Design review of a minibinder against a Rhizobium VapC toxin

The starting design is a 94-residue minibinder that lays its first and fourth helices, with some loop residues, against a Rhizobium VapC family toxin from a type II toxin-antitoxin system. All structures here are modeled, and every binding effect is a prediction drawn from them rather than a measurement.

Target sequence: MTASFLLDTSVLSETSRPSPRREIIRFLHTAGNLYISVASLFELQLGIVQLLSTNPTKAIRLSEWYSQLLKSGIPILPTTSAVTDIMASLSSDPLLRNLAVPRVDCKKIKGGQDLHIAAASLAHRLPIATLDTKDFLLINSVYPLIGVYNPLNEQWHARMEPLGYDCMASMPDMALDRQK

Starting binder sequence: NITFLYIIAQQALSGMGDKPPDKLKKYFDELKKYNKPYEDLTKEQKKKVKEFFKEFKEFVEENEDDFDFDDDWDDDDDDFDLKDQADLYLELLD

This is the structural model for those sequences.
């Protein structure tokens, strides 16, 4: 049984390491279809741009990795009007307000995009694979997500379950623009 | 998805400068075009992928003293073992 996933920034950034943890390598090989949100691309590029002034050698290497990721043909989910509608609803919730703004401390690659990633997950009916489950579990407690899976410990922290599906009206439109 | 294995292997190869053989680099350039799950590859494509990772493993084993990478995300306690990584690739492709 192979599930498909929307990859969070933390899982994607692991692929920039010379020796990613073996559980992540196994997950990326054995999972079903894997998808990237434009929100994660923003977080990755933001981190690289910010690194340019302090560690340009590392920023150049990560820029090459980022270019490979973009040219790889791995599907990148666009931000549709359905995604933005869900994102607005999530961002207006007072329990989720702290997730709606970028963090001032930029040690993590997250640039305040967890709500955008969650909205893409809901709109496209994909569970999220992430190494940083805490913020997505907070979102799940207010707005049930398709699932939250941590490939490092190989556990579902929120399970896939059937949803009544007004927010997923775009399911036939999950076909991605591809270069082919 | 085999494409992620290529992305990860490229990070290891890039850290070694010009040390990887041209044959390995040329294999990598061709295999990057396989953007789909390994199980969806043709028999000939699967054979080429396995050959690439066998050559990657041989290169890593012949040059084990040359691997001195900076950890790009600077997490504490990361154990770097490229030989175990190369073995894992072949296990996943069986």
């Amino acid at each position: 049984m192979t599930a498909s996933f929307l990859l969070d920034t933390s899982v994607l950034s692991e692929t920039s390491r010379p020796s990613p943890r073996r559980e992540i390598i196994r997950f990326l090989h054995t999972a079903g279809n894997l998808y990237i949100s434009v929100a994660s691309l923003f977080e990755l590029q933001l981190g690289i741009v910010q690194l340019l002034s302090t560690n340009p050698t590392k920023a150049i290497r990560l820029s090459e990795w980022y270019s490979q990721l973009l040219k790889s043909g791995i599907p990148i989910l666009p931000t549709t009007s359905a995604v933005t509608d869900i994102m607005a609803s999530l961002s207006s919730d007072p329990l989720l307000r702290n997730l709606a703004v970028p963090r001032v401390d930029c040690k993590k690659i997250k640039g305040g995009q967890d709500l955008h990633i969650a909205a893409a997950s809901l709109a496209h009916r994909l569970p999220i694979a992430t190494l940083d489950t805490k913020d997505f579990l907070l979102i799940n407690s207010v707005y049930p997500l398709i699932g939250v899976y941590n490939p490092l410990n190989e556990q579902w922290h929120a399970r896939m379950e059937p949803l009544g599906y007004d927010c997923m009206a775009s399911m036939p439109d999950m076909a991605l623009d591809r270069q082919k | 998805n085999i494409t992620f294995l290529y992305i990860i292997a490229q990070q290891a190869l890039s850290g070694m400068g010009d040390k990887p053989p041209d044959k390995l680099k040329k294999y990598f350039d061709e295999l990057k075009k396989y953007n789909k799950p390994y199980e969806d590859l043709t028999k000939e494509q699967k054979k080429k992928v396995k050959e690439f990772f066998k050559e990657f493993k041989e290169f890593v084993e012949e040059n084990e003293d040359d691997f001195d990478f900076d950890d790009d995300w600077d997490d504490d306690d990361d154990d770097f073992d490229l030989k175990d990584q190369a073995d894992l690739y072949l296990e996943l492709l069986d």

On binder helix 1, F4 sits among target L7, L12, T15, L28, L34 and I74, while I7, I8 and Q11 continue along the neighboring surface. Helix 4 rests Q85, L88, Y89 and L92 against target I25. From the loops, binder F69 and F80 meet target P18, and binder D72 forms a salt bridge with target R61. Each design below alters the working design, meaning the best one so far.

The first design combines F80R, L88P and Y89H. Binder F80 lies against target P18 and S19, L88 against R22 and I25, and Y89 against I25. These changes may render the binder far less potent at binding the target, and they are dropped. No reliable pose emerges. Proline probably disrupts helix 4, while arginine and histidine make hydrophobic contacts more polar, but their effects cannot be separated.

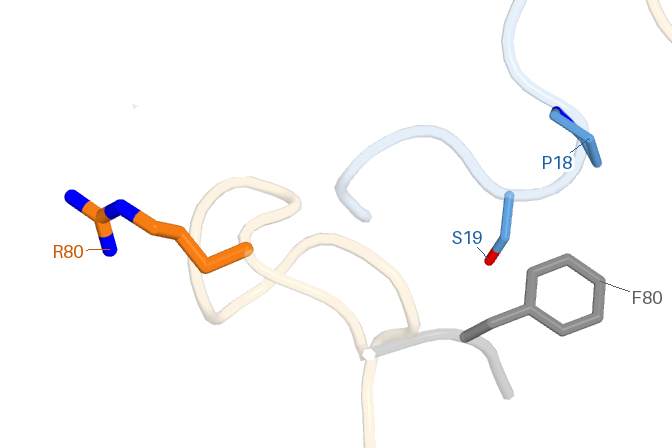
F80R is overlaid on the earlier pose near target P18 and S19, with the old side chain gray, the new one orange and target residues blue. Dashes in these pictures mark polar contacts in a single prediction; the description keeps to bonds found in a majority of the models.

Next come N1P and L93Q, at opposite ends of the binder. N1 makes backbone hydrogen bonds with target L28 and H29, and L93 grazes H29. Taken together, the changes appear to favor binding in the model, and both enter the working design. P1 nestles against target G32 and L34, while Q93 still only grazes H29. Binder L5 gains target I25 as L92 loses it, and binder P37 gains target G32 and N33. A rigid, nonpolar proline may seat the start of helix 1 better, although Q93 could contribute.

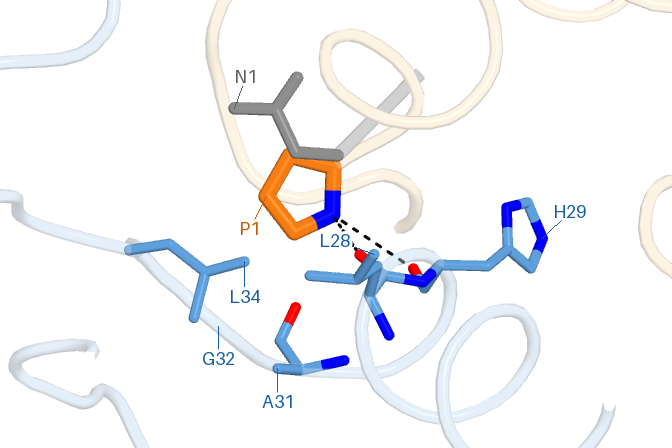
N1P is shown with target L28, H29, A31, G32 and L34.

The following design pairs F4L with Q93L. Binder F4 fills the hydrophobic pocket around target L12, L28 and I74, and Q93 brushes target H29. This variant is predicted to bind less tightly than the working design and is set aside. Its placement is uncertain. Since the starting design accommodates L93, the likelier cause is that leucine at position 4 underfills the pocket.

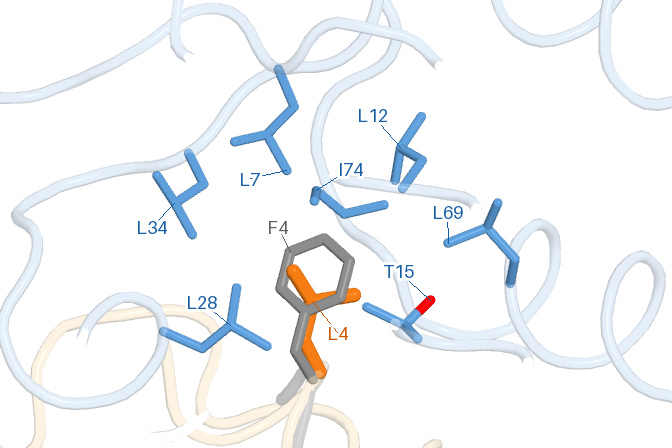
F4L is shown among target L7, L12, T15, L28, L34, L69 and I74.

F4Y alters the same pocket residue, alongside D84N on helix 4, where the aspartate lightly touches target R22. With these changes built in, the target is expected to find the binder a far looser partner, so neither is kept. The model gives no dependable pose. Tyrosine may bury a hydroxyl in greasy surroundings, though losing a negative charge near R22 could also matter.

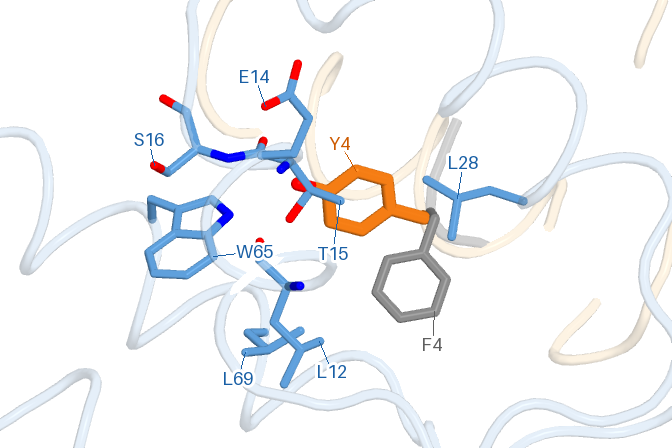
F4Y is overlaid on the earlier pose near target L12, T15, L28, W65 and L69.

Another design makes N35L and Q85N. Binder N35 hydrogen bonds to the backbone of target S72 and G73, and Q85 leans on target I25. The pair may leave the binder far less potent at binding, and the working design stands. The complex cannot be placed with confidence. Leucine has no side-chain group for those hydrogen bonds, and asparagine has less reach than glutamine, so either could be responsible.

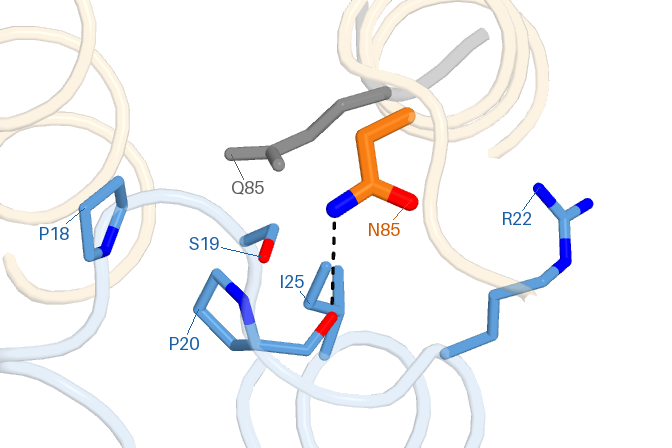
Q85N is shown near target P18, S19, P20, R22 and I25.

E39N and D84P follow. Binder E39, in a loop, hydrogen bonds to target T2, while D84 sits at the edge of target R22. In combination they appear to disfavor predicted binding strongly and are discarded. Again there is no trustworthy pose. Asparagine may fall short of T2, and proline may distort helix 4. Both designs that replace D84 fare badly, but each carries a second change.

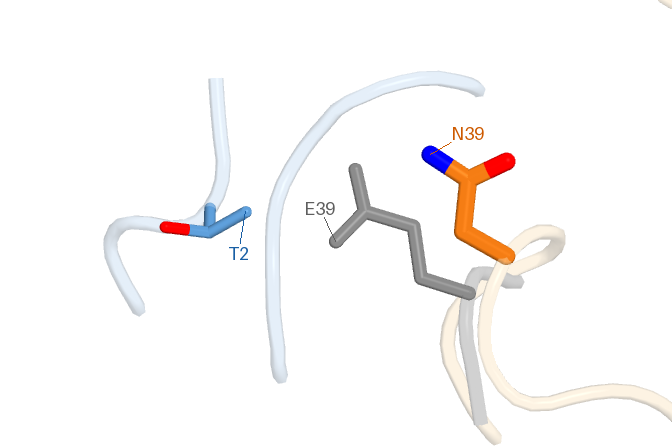
E39N is shown with target T2.

Q11N and G15Y both fall on helix 1. Binder Q11 rests against target W65, and G15 has no lasting contact. The variant is predicted to bind more tightly and becomes the working design. N11 keeps W65 and adds a hydrogen bond to the backbone of target S16, while Y15 reaches target P18 and R61. The shorter amide seems well spaced for that bond, and an aromatic ring suits both proline and arginine as neighbors. Either change, or both, may supply the gain.

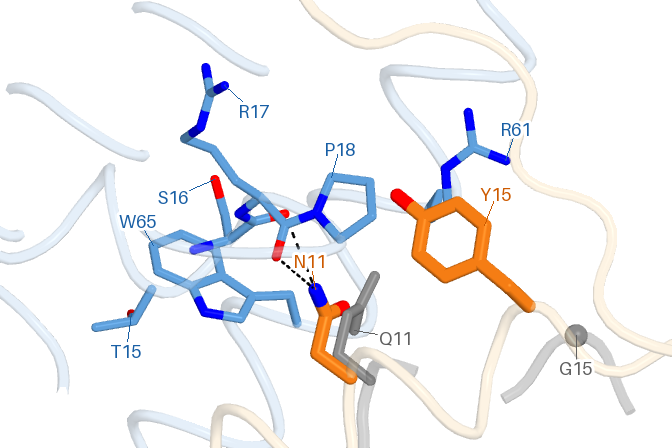
Q11N and G15Y are shown with target S16, P18, R61 and W65.

The next design carries I2L and E39A. Binder I2 skims target H29, and E39 holds its hydrogen bond to target T2. The target is expected to find this binder a looser partner, and the changes are left behind. Neither new residue keeps a steady contact, although binder W73 picks up target P18. Alanine cannot make the T2 bond, a plausible cost, but I2L may share the blame.

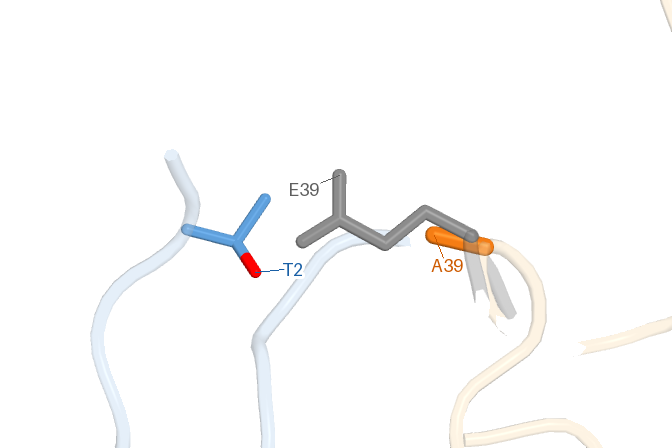
E39A is shown with target T2.

K32Q, P37S and D74E arrive together. Binder K32 grazes target K71 and S72, P37 lies against target G32 and N33, and D74 grazes target K58. The set may make the binder less potent at binding and is not adopted. Q32 only brushes target Q68, S37 and E74 have no stable contacts, and binder L5 loses target I25. The proline contact is the most substantial one replaced, which makes P37S the leading suspect.

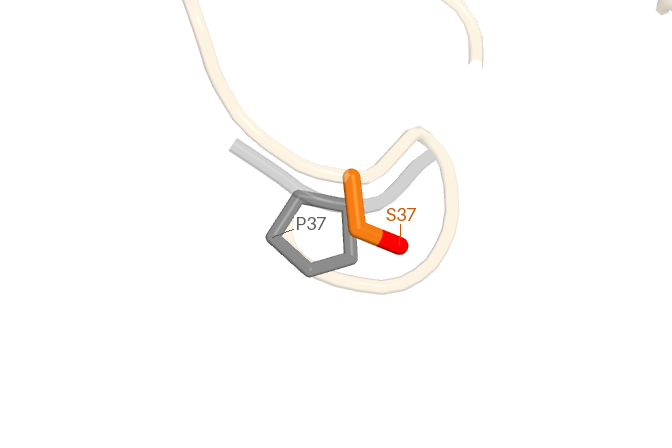
P37S is shown with the old binder laid onto the new pose and no target residue close enough to draw.

A12G and D72N change a helix 1 residue and a loop residue that, in the current model, each just reach target P18. Together they appear about neutral for predicted binding, and the working design is unchanged. Neither new residue holds a contact, while binder E39 settles against target T2. D72 lacks its starting salt bridge at this stage, so there may be little to lose.

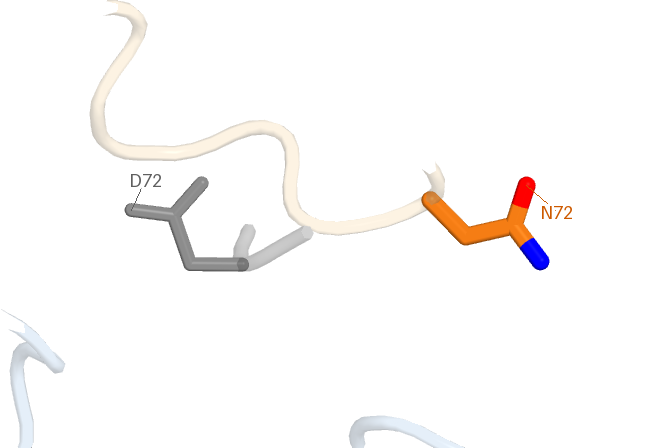
D72N is shown with the old binder laid onto the new pose, without any target residue in drawing range.

W73I is made alone, replacing a binder loop tryptophan that lies against target K58. This variant is predicted to bind more tightly than the working design and takes its place. I73 makes no steady target contact in this model, so the contacts do not explain the gain. A smaller side chain might let this aspartate-rich loop settle more easily.

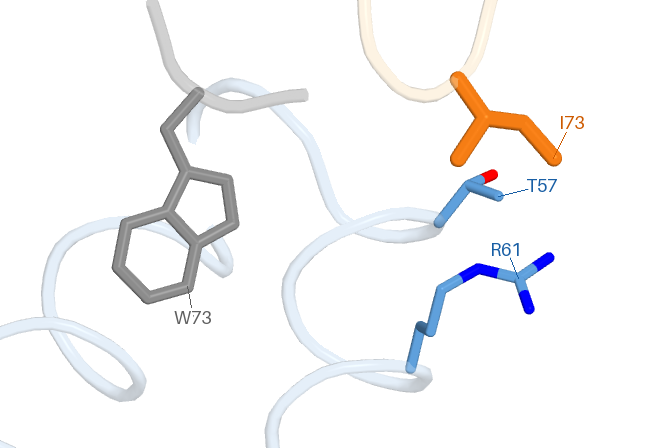
W73I is shown near target T57 and R61, with the old binder laid onto the new pose.

I7M, I8M and D76F come next. Binder I7 meets target L69 and S72, I8 meets target T15 and P20, and D76 skims target R17. With all three installed, the target is expected to find the binder a tighter partner, and they are carried forward. M7 keeps L69 but gives up S72, M8 adds target I25 to its earlier neighbors, and F76 still only skims R17. Long, flexible methionine may follow this surface better than branched isoleucine.

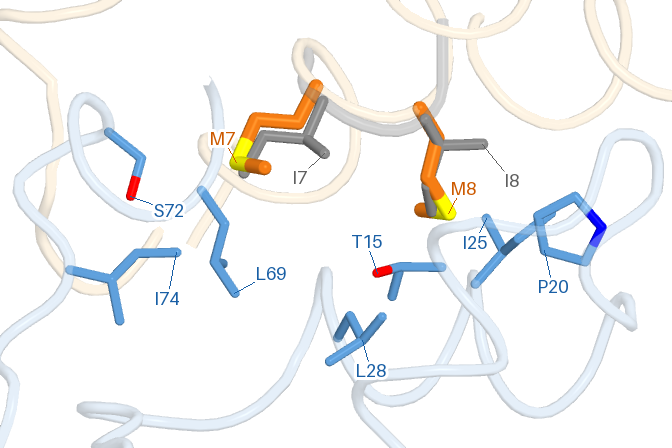
I7M and I8M are shown with target T15, P20, I25, L69 and S72.

P37Q is then paired with E55V. Binder P37 sits against target G32 and N33, while E55, on helix 3, has no regular target contact. The changes may render the binder far less potent at binding and are dropped. Q37 touches G32 and hydrogen bonds to its backbone, V55 stays clear of the target, and binder M7 gains target Q68. However, binder P1 loses target A31 and G32, and L5 loses target I25. Proline may help position the start of helix 1 in a way a new hydrogen bond cannot, though E55V could affect the fold.

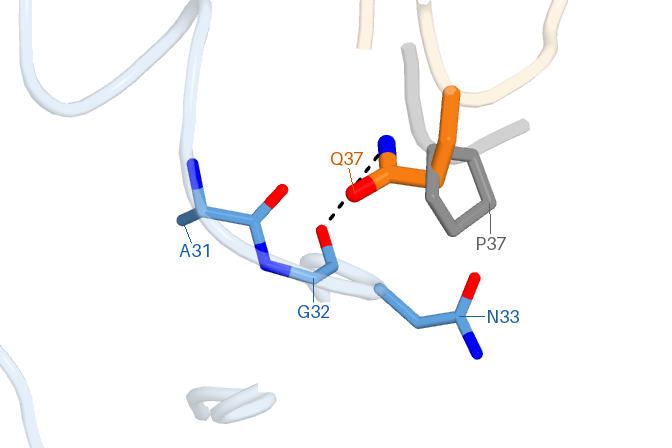
P37Q is shown with target A31, G32 and N33.

M7I and M8I restore the isoleucines while retaining F76. Binder M7 currently contacts target L69, and M8 contacts target T15, P20 and I25. Taken on its own, this reversal appears to disfavor binding in the model, so the methionines stay. I7 regains target S72, binder Q10 gains target Q68, and binder D71 forms a salt bridge with target R61, but I8 falls short of I25. The comparison supports the methionines as a pair, perhaps through the longer reach at position 8.

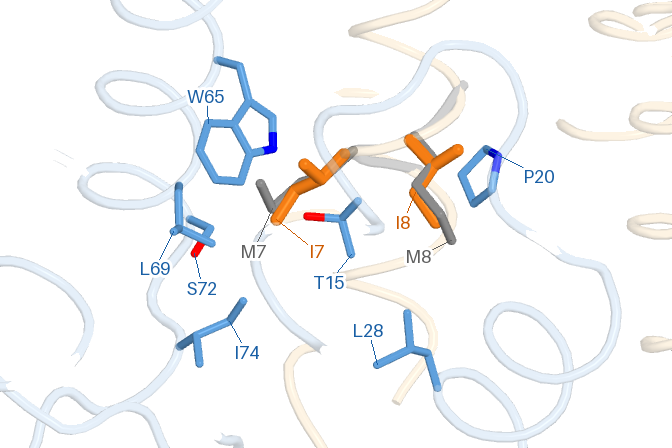
M7I and M8I are shown with target T15, P20, L28, L69 and S72.

A further design combines I2L, D71T and D72N. Binder I2 brushes target H29, D71 brushes target T57, and D72 now has its salt bridge with target R61 again. The variant is predicted to bind far less tightly and is not kept. L2 still brushes H29, but T71 and N72 lose contact. Binder P1 loses target A31 and L5 loses target I25 and L28, although N11 gains a hydrogen bond to the backbone of target R17. D72N was tolerated when the bridge was absent, so its cost may depend on the pose or on losing neighboring D71 too. I2L, common to two weaker designs, is also suspect.

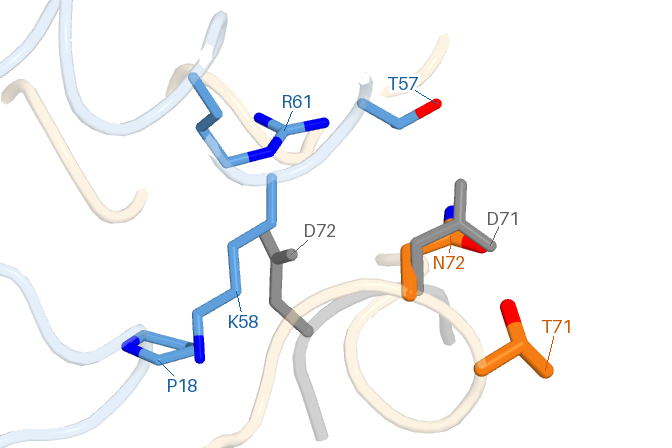
D71T and D72N are shown near target P18, T57, K58 and R61.

P37E and F76L both alter binder loops, where P37 lies against target G32 and N33 and F76 grazes target R17. The target is expected to find this binder a far looser partner, and the working design stands. E37 only just reaches N33. L76 gains target P18, and binder N11, D71 and Q85 add contacts with target R17, T57 and S19, respectively. Yet binder P1 loses target A31 and G32, and L5 loses target I25. That L5 contact disappears in every design replacing P37, which suggests the proline supports helix 1, though it is never changed alone.

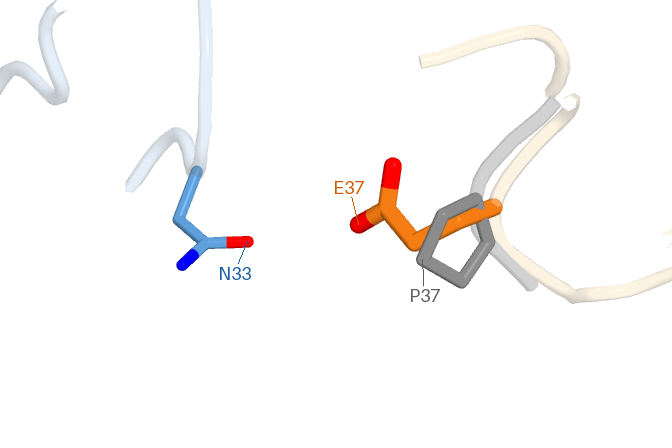
P37E is shown beside target N33, with the old binder laid onto the new pose.

The best design overall carries N1P, I7M, I8M, Q11N, G15Y, W73I, D76F and L93Q. It is predicted to bind far better than the start, with a confidently modeled interface.

Final binder sequence: PITFLYMMAQNALSYMGDKPPDKLKKYFDELKKYNKPYEDLTKEQKKKVKEFFKEFKEFVEENEDDFDFDDDIDDFDDDFDLKDQADLYLELQD

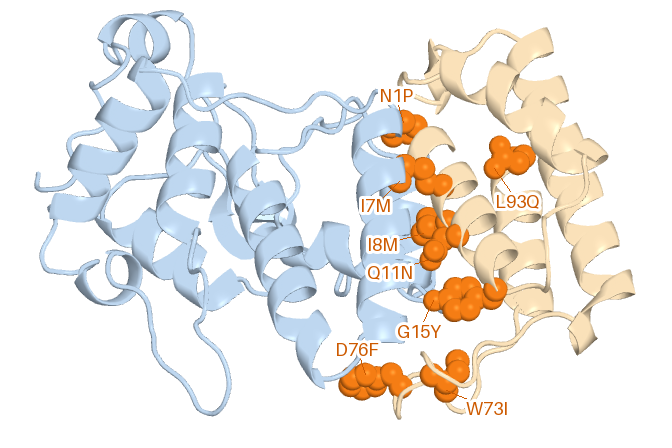
The final complex shows the target in pale blue and the binder in pale orange, with side chains that differ from the start as orange spheres.

For this target, the predictions favor a largely nonpolar helix 1, with phenylalanine at binder position 4 in the pocket around target L12, L28 and I74, and L5 against target I25, L28 and H29. They prefer methionines at 7 and 8, reaching target L69 and I25, and the pairing of a short amide at 11, by the target S16 backbone, with an aromatic at 15, by target P18 and R61. Prolines at binder 1 and 37 suit the target loop from A31 to L34.

Around that core, the favored design covers target I25 with binder Q85, L88, Y89 and L92, and target P18 with binder F69, I73 and F80. Its polar links include binder N35 to the target G73 backbone, E39 to target T2, and D72 to target R61. The predictions argue against leucine or tyrosine at binder position 4, tryptophan at 73, proline in helix 4, replacing P37, and removing both D71 and D72. Apart from position 73, those cautions come from combined changes, so each remains an inference about which residue matters.